# Single-residue variants of a two-helix interface on a DUF4952 domain-containing protein

The target is a DUF4952 domain-containing protein from Burkholderiaceae, and the binder is a 74-residue minibinder.

Target sequence: MKALIALCLAVFLNNTAKAEQVPEPPLVCGDFLKQLGLQRPDVKFVSCESLKDAGVWPEALQAVYQVEGKDIAKVENWLVRLAKVKRLRFVCCGWETPNEGMLEDRNGSTFVIGMGGEAMVTERKDFPKIPYLNVYVRHYLYEP

Starting design, the first incumbent: SEEEEVFRQFAEAWKQLLAAAAKNPDPEAAEEVIEAFRQEFRRVREEFRRNGSAGENASEELSRLLASLLRRLQ

Here is the predicted structure of the unmutated complex.
Amino acid sequence: MKALIALCLAVFLNNTAKAEQVPEPPLVCGDFLKQLGLQRPDVKFVSCESLKDAGVWPEALQAVYQVEGKDIAKVENWLVRLAKVKRLRFVCCGWETPNEGMLEDRNGSTFVIGMGGEAMVTERKDFPKIPYLNVYVRHYLYEP
Amino acid sequence: SEEEEVFRQFAEAWKQLLAAAAKNPDPEAAEEVIEAFRQEFRRVREEFRRNGSAGENASEELSRLLASLLRRLQ
């Protein structure tokens, strides 16, 4: 009698302990596009860095990617569809998207995404002559 | 805004400079001029970030720089 009651209570307590925390793993600097399920072969991961030393506030993690000149227009179209990023604009001293897009993972973490870099061309038809531009994906850490 | 106007002026100057550099037969001279202009833009952008302004005479300074660099490319 006592052993059966103890077994039933242990099983019952295990079942009630299923009122669990959804695991929220810490966000780690890395290939954020892979983490978001948005990888593509023409957007090649380069690095991820903390922007704390660059004076960015709130602190941020930034993943950087390269896009070869032949692929710039396709990747631009993708950013427009994915995140309502506006098209690349000629600026000093290259090309950049005028705004950043917003992305969100399953846990509600937000990322911004944009594209740009230095370039020697002044017309969109010459994008293939650019060695590369960068895509960046940035996650701002929680405020202190 | 002041920043938008100054940056627009830099973009117009950049376009002129690239056109002139493309005509220059000395690629090393062209590269030096291009880099000098990029450095000045970086300086001005940092001034706006730090101080909210690029100084009283930013447009005049840009015009003089552009004229000087275009002369080096002739």

Every structure and every binding outcome described here is a computed prediction, not a laboratory measurement.

## F41V

It seems that the F41V variant binds the target much less strongly than the incumbent, as far as the model can predict. In the starting design, Phe41 sits on the binder's second helix and lays its aromatic ring against Cys92 and Cys93, two neighbouring residues in a loop of the target. Valine is also hydrophobic, but it is smaller and has no ring. With it in place, the model no longer settles on a trustworthy placement of the binder, so no replacement contacts can be read. A likely reason is the loss of aromatic surface over the two cysteines. The starting design remains the incumbent.

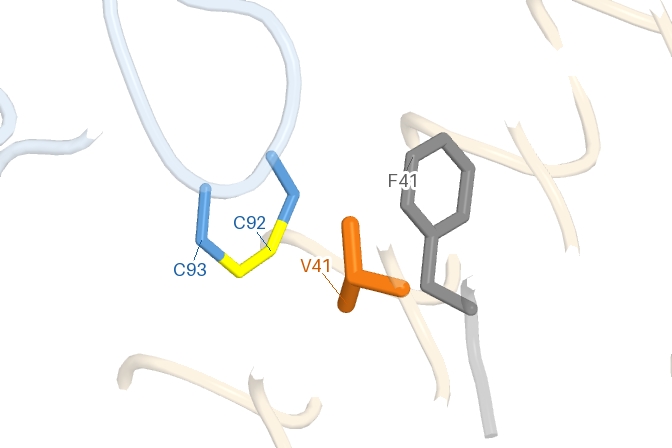
Close-up of F41V, with the old side chain in gray, the new one in orange and target residues Cys92 and Cys93 in blue. Dashes in these pictures mark polar contacts in a single prediction; the text goes by what most predictions agree on, which may be fewer bonds.

## A11F

Variant A11F, scored against the target: a large predicted loss in affinity. Ala11 lies on the binder's first helix, where its small methyl side chain rests against Val91, a residue in one of the target's strands. Phenylalanine is hydrophobic too, so the substitution keeps the greasy character of the position while adding a great deal of bulk. The model finds no binding arrangement it can rely on for this variant, and the contact with Val91 cannot be assumed to survive. The added size probably does not fit where alanine did. The substitution is dropped, and the starting design is kept.

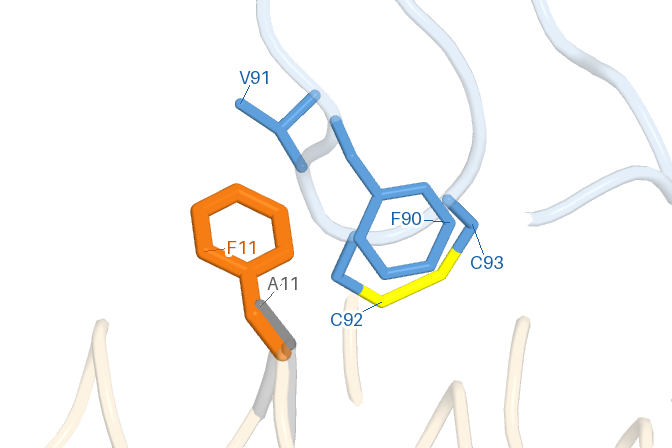
Close-up of A11F, with the variant laid onto the earlier design's pose, near target residues Phe90, Val91, Cys92 and Cys93.

## F41Q

Logged outcome for variant F41Q: binder likely much looser than the incumbent. This substitution returns to the second-helix position that faces Cys92 and Cys93 of the target. Glutamine has a flexible side chain ending in a polar amide, in place of phenylalanine's nonpolar ring. The prediction offers no dependable pose, so there is no sign that the amide finds a useful partner on the target. The exchange of a hydrophobic, aromatic group for a polar one plausibly accounts for the loss. The incumbent is unchanged, with Phe41 in place.

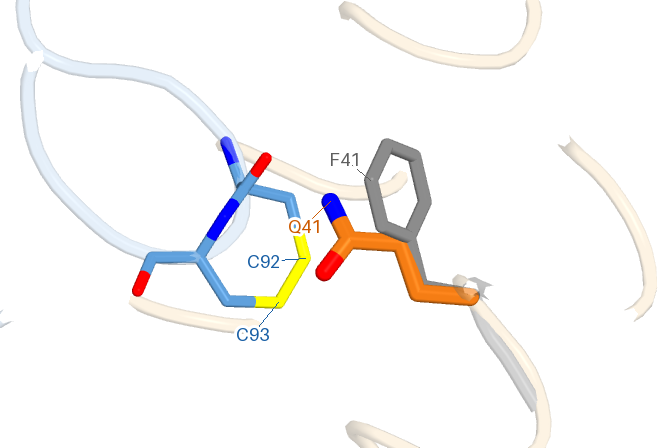
Close-up of F41Q, with the variant laid onto the earlier design's pose, near target residues Cys92 and Cys93.

## F41Y

If F41Y is introduced, the predicted verdict for binding is impairment, plain but not as severe as for F41V or F41Q. Tyrosine is the closest relative of phenylalanine: it keeps the aromatic ring and adds a hydroxyl group. In the incumbent, the unmodified ring of Phe41 lies against the target's Cys92 and Cys93. In the variant, the model is unsure how the binder sits, and those contacts can no longer be counted on. The retained ring may explain why the loss is smaller, while the added polar group may explain why there is a loss at all. Phe41 stays.

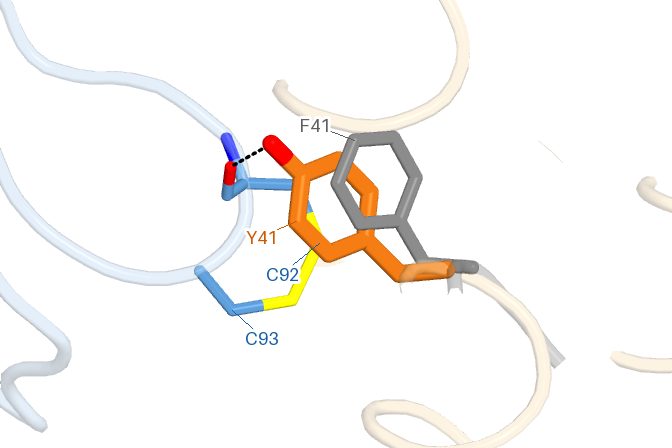
Close-up of F41Y beside target residues Cys92 and Cys93.

## L18E

It seems that the L18E variant binds the target much less strongly than the incumbent, according to the prediction. Leu18, on the binder's first helix, places a hydrophobic side chain against Met120 in a target loop. Glutamate replaces that greasy group with a negatively charged one. The model gives no credible docked arrangement for the variant, so the contact with Met120 is not recovered in any form that can be trusted. A charged carboxylate is a poor match for the nonpolar side chain of methionine, which is the likely source of the loss. The starting design is again carried forward.

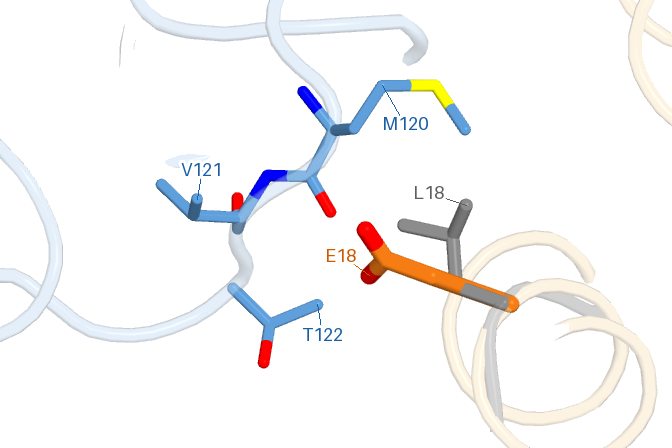
Close-up of L18E, with the variant laid onto the earlier design's pose, near target residues Met120, Val121 and Thr122.

## F41K

Variant F41K, scored against the target: a large predicted loss in affinity. Here the Phe41 ring, which covers Cys92 and Cys93 of the target in the incumbent, gives way to a long side chain with a positive charge. Lysine can be helpful beside an acidic residue, but the target residues that Phe41 touches are two cysteines rather than acids. The predicted pose is too uncertain to show where the lysine goes. Replacing a hydrophobic ring with a charged chain is the probable cause. The variant is set aside, and Phe41 remains in the incumbent.

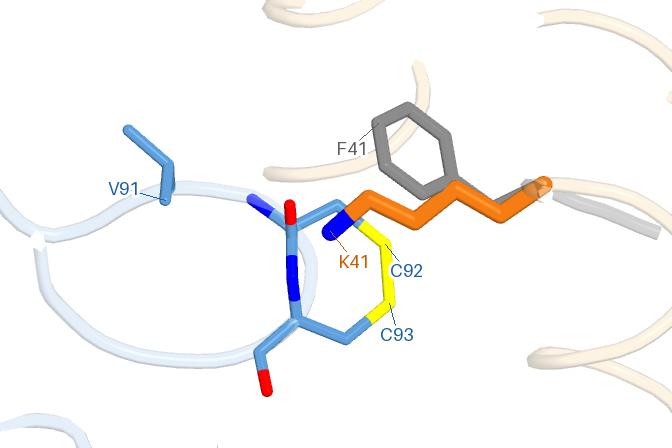
Close-up of F41K, with the variant laid onto the earlier design's pose, near target residues Val91, Cys92 and Cys93.

## R38Y

Logged outcome for variant R38Y: binder likely much looser than the incumbent. Arg38 sits on the binder's second helix and does two jobs in the starting design. It lies against Cys93 and Glu118 of the target, and its positive charge forms a salt bridge with Glu118, an acidic residue in a strand. Tyrosine offers an aromatic surface but carries no positive charge with which to answer the glutamate. The model does not commit to a pose for the variant. Loss of the charge pairing is a reasonable explanation for the setback. Arg38 is retained.

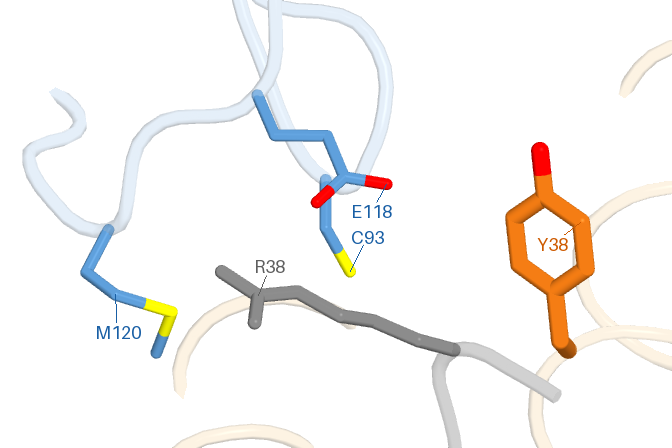
Close-up of R38Y beside target residues Cys93, Glu118 and Met120.

## R38K

If R38K is introduced, the predicted verdict for binding is impairment, though a smaller one than for R38Y. Lysine preserves the positive charge that the incumbent's Arg38 directs at Glu118 of the target, but its side chain is slimmer and ends in an amine instead of arginine's broader guanidinium group. Even so, the prediction does not yield a pose firm enough to confirm a salt bridge or any contact with Cys93. Keeping the charge may soften the loss, but charge alone appears insufficient here. The incumbent still carries arginine at this position.

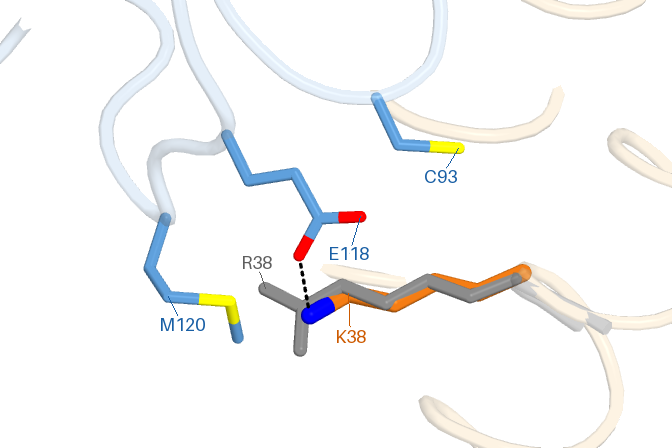
Close-up of R38K beside target residues Cys93, Glu118 and Met120.

## R42F

It seems that the R42F variant binds the target much less strongly than the incumbent, again by prediction only. Arg42 follows one helical turn after Arg38 and also makes a salt bridge with the target's Glu118, so the incumbent meets this one acidic residue with two arginines. Phenylalanine removes one of those positive charges and puts a nonpolar ring in its place. The resulting complex is not modelled with any certainty. The likely problem is that a hydrophobic ring cannot pair with the glutamate's negative charge. The starting design, with both arginines, goes forward.

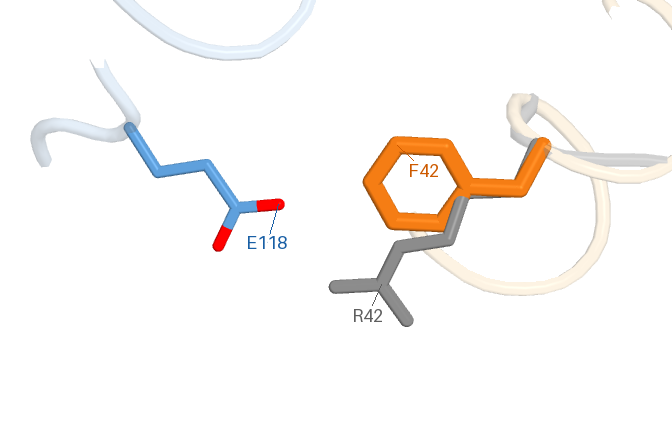
Close-up of R42F, with the variant laid onto the earlier design's pose, near target residue Glu118.

## F10Y

Variant F10Y, scored against the target: a large predicted loss in affinity. Phe10 is on the binder's first helix and rests against Cys92, the same loop residue of the target that Phe41 reaches from the second helix. The substitution adds only a hydroxyl group to the ring, yet the model loses its grip on how the two proteins fit together. The extra polarity or size may be poorly tolerated at this position, although the contacts alone do not show which matters. The incumbent keeps Phe10.

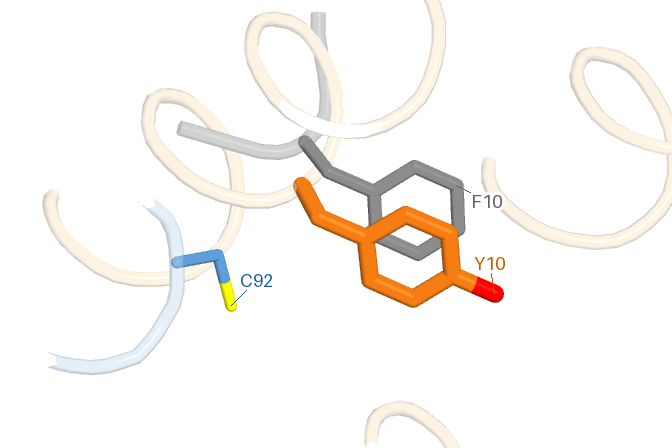
Close-up of F10Y beside target residue Cys92.

## F10L

Logged outcome for variant F10L: binder likely much looser than the incumbent. Leucine tests the same first-helix position from another side, since it remains fully hydrophobic but gives up the aromatic ring. In the incumbent, that ring lies against Cys92 of the target. For the variant, no reliable pose emerges, and the contact is not re-established with any confidence. Hydrophobicity by itself therefore seems not to be enough, and the missing aromatic surface is a plausible reason. Phe10 is kept, and the starting design continues as the incumbent.

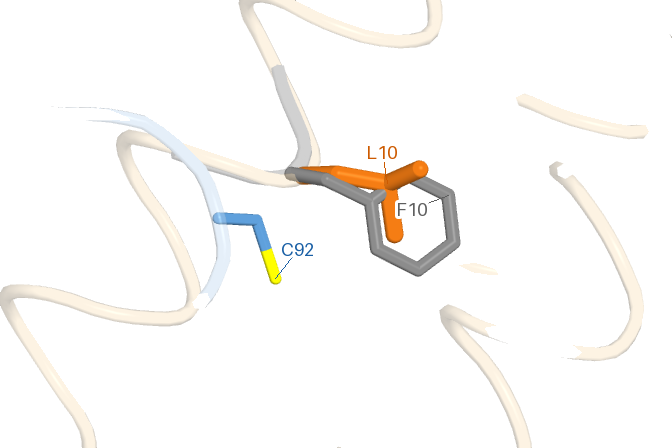
Close-up of F10L, with the variant laid onto the earlier design's pose, near target residue Cys92.

## A11R

If A11R is introduced, the predicted verdict for binding is severe impairment. The small Ala11 side chain, which touches Val91 of the target in the incumbent, is exchanged for a long, positively charged one. The position faces a hydrophobic target residue, unlike Arg38 and Arg42, which have Glu118 as a partner. The model cannot place this variant with assurance. Arginine's bulk is a likely obstacle, as it may be for phenylalanine at the same position, and its charge has no evident partner. Ala11 stays in the incumbent.

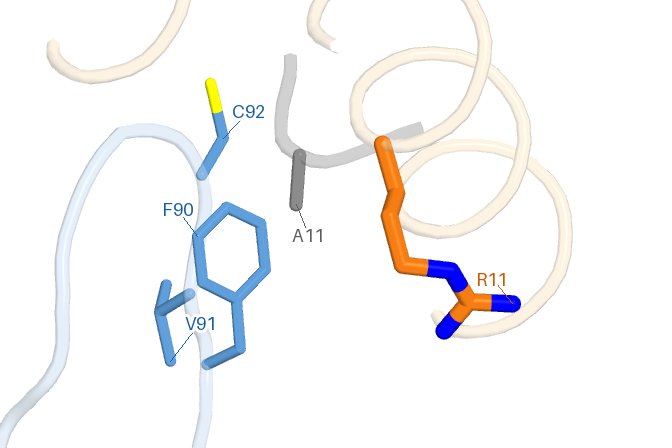
Close-up of A11R beside target residues Phe90, Val91 and Cys92.

## F41A

It seems that the F41A variant binds the target less strongly than the incumbent, with a plain predicted loss rather than a large one. Alanine cuts the Phe41 side chain back to a single methyl group. This time the change in contact can be read: where the phenylalanine ring lies firmly against the target's Cys92 and Cys93, alanine makes only marginal contact with the same two residues. Lost hydrophobic surface is the simplest explanation. Why alanine is predicted to cost less than the larger valine is not explained by the contacts. Phe41 is retained.

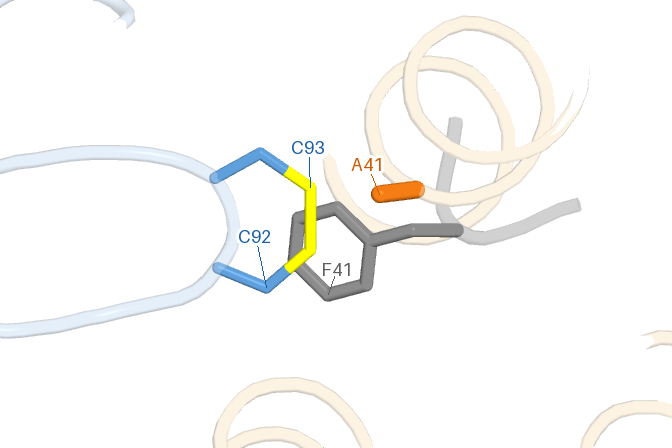
Close-up of F41A beside target residues Cys92 and Cys93.

## I34W

Variant I34W, scored against the target: a large predicted loss in affinity. Ile34 is on the binder's second helix and contacts Met120 in the target, the same methionine that Leu18 meets from the first helix. Tryptophan is also largely hydrophobic, but far larger than isoleucine. After the substitution, the predicted placement of the binder becomes unreliable, so it is unclear what the indole ring touches. The increase in size is the probable difficulty, since the hydrophobic character is broadly kept. The incumbent holds on to Ile34.

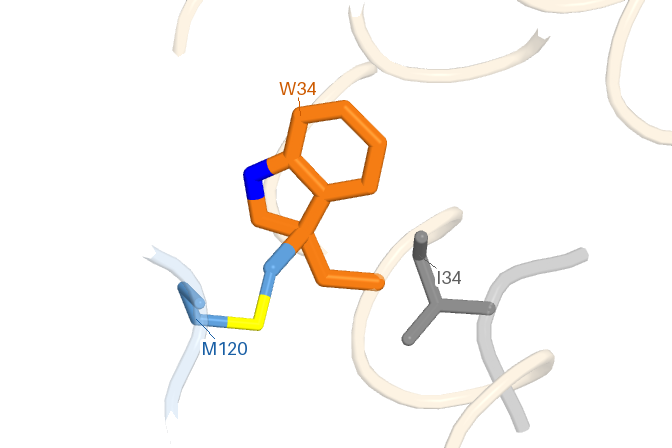
Close-up of I34W beside target residue Met120.

## F41I

Logged outcome for variant F41I: binder likely much looser than the incumbent. Isoleucine is bulkier than valine and just as nonpolar, so it fills more of the space left by phenylalanine. It still lacks the flat ring that lies against Cys92 and Cys93 of the target. The model again fails to converge on a believable pose. As with F41V, the absence of an aromatic group is a plausible cause, and a branched hydrophobic side chain seems a poor substitute. The starting design remains in place.

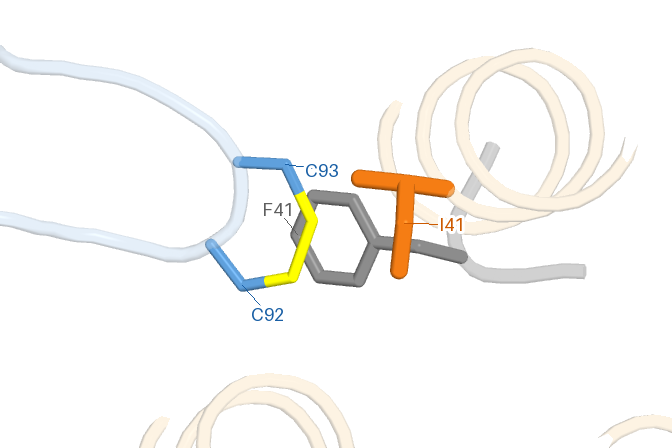
Close-up of F41I beside target residues Cys92 and Cys93.

## F41M

If F41M is introduced, the predicted verdict for binding is severe impairment. Methionine is a long, flexible, hydrophobic side chain, closer to phenylalanine in size than valine is. Its target neighbours would be Cys92 and Cys93, but the prediction gives no secure view of whether it reaches them. Size and greasiness without a ring thus appear inadequate at this position, in line with the outcomes for valine and isoleucine. The incumbent retains Phe41.

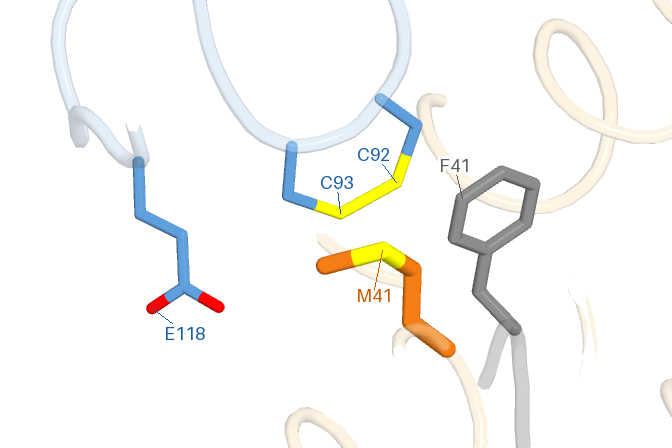
Close-up of F41M beside target residues Cys92, Cys93 and Glu118.

## A11G

It seems that the A11G variant binds the target more strongly than the incumbent, by a plain predicted margin. Glycine removes even the methyl group of Ala11. The old contact with the target's Val91 gives way to slight contact with Phe90 and Cys92. Elsewhere, the binder's Phe7 now lies against Val91, while Arg38 loses its contact with Cys93. The smaller residue may let the first helix sit more favorably, which would suit the poor results for phenylalanine and arginine here, but the contacts do not prove it. The substitution is accepted, and the design carrying Gly11 becomes the new incumbent.

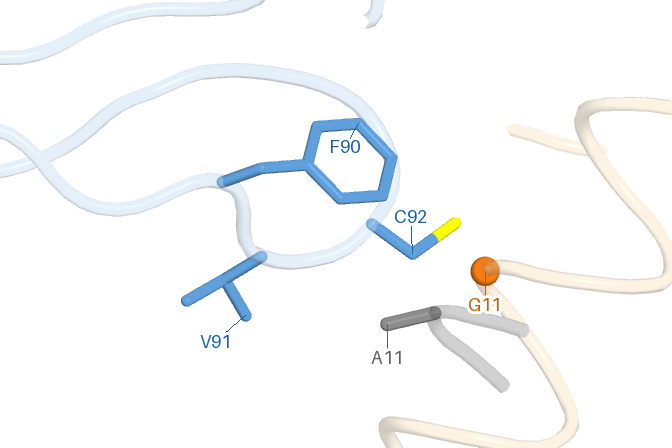
Close-up of A11G beside target residues Phe90, Val91 and Cys92.

## W14Y

Variant W14Y, scored against the target: a plain predicted gain in affinity over the incumbent carrying Gly11. Trp14, on the first helix, lies against Phe90, Cys92, Cys93 and Met120 of the target. Tyr14 keeps the first three contacts and gives up Met120, while its side chain gains a hydrogen bond to the backbone of the target's Ala119. One new feature is unhelpful: the binder's Glu35 now lies near Glu118, which has the same negative charge. The improvement plausibly comes from pairing a retained aromatic ring with a new polar contact. Tyr14 is accepted alongside Gly11.

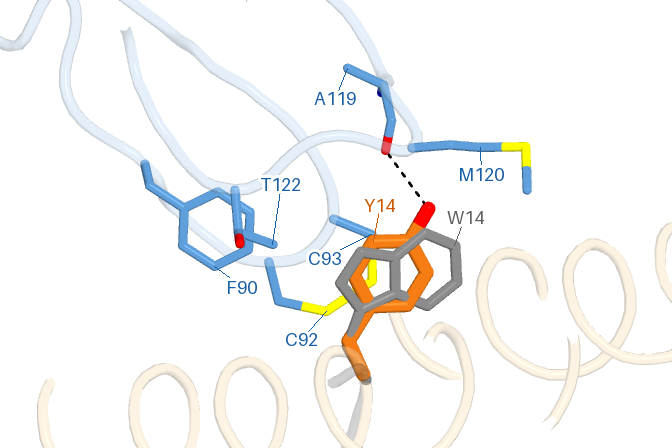
Close-up of W14Y beside target residues Phe90, Cys92, Cys93, Ala119, Met120 and Thr122.

## The final design

The best design overall is the starting sequence with A11G + W14Y, and it is predicted to bind far more strongly than the start. Its modelled interface is confident.

Final design: SEEEEVFRQFGEAYKQLLAAAAKNPDPEAAEEVIEAFRQEFRRVREEFRRNGSAGENASEELSRLLASLLRRLQ

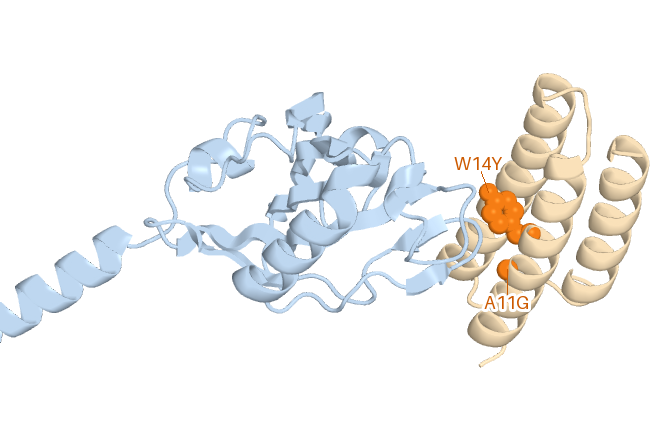
The whole final complex, with the target in pale blue, the binder in pale orange and the side chains that differ from the start as orange spheres.

## What this target wants from a binder

The predictions favor an aromatic, hydrophobic cluster over the target's Cys92 and Cys93. Phe41 is the most thoroughly tested part of it: aliphatic, polar and charged replacements all lose, and so does tyrosine. Phe10 also appears to need an unmodified phenyl ring. Phe37 contacts both cysteines but is untested. Position 14 differs, since tyrosine is favored over tryptophan there, with a hydrogen bond to Ala119 as the likely benefit.

Position 11 calls for the smallest residue. Glycine is favored over alanine, while phenylalanine and arginine are both strongly disfavored.

Near Met120, the predictions favor the hydrophobic residues Leu18 and Ile34. A negative charge at position 18 and a much bulkier ring at position 34 are best avoided, though each rests on a single variant.

Around Glu118, positive charge is the main need. Arg38 and Arg42 both pair with it, and at position 38 even lysine falls short of arginine. Glu35 sits close to the same acid, so a neutral or positive residue there is a reasonable but untested idea. The final model also shows Arg45 paired with the target's Glu96, and Lys15 against Thr122. Neither position has been varied, so their importance remains open.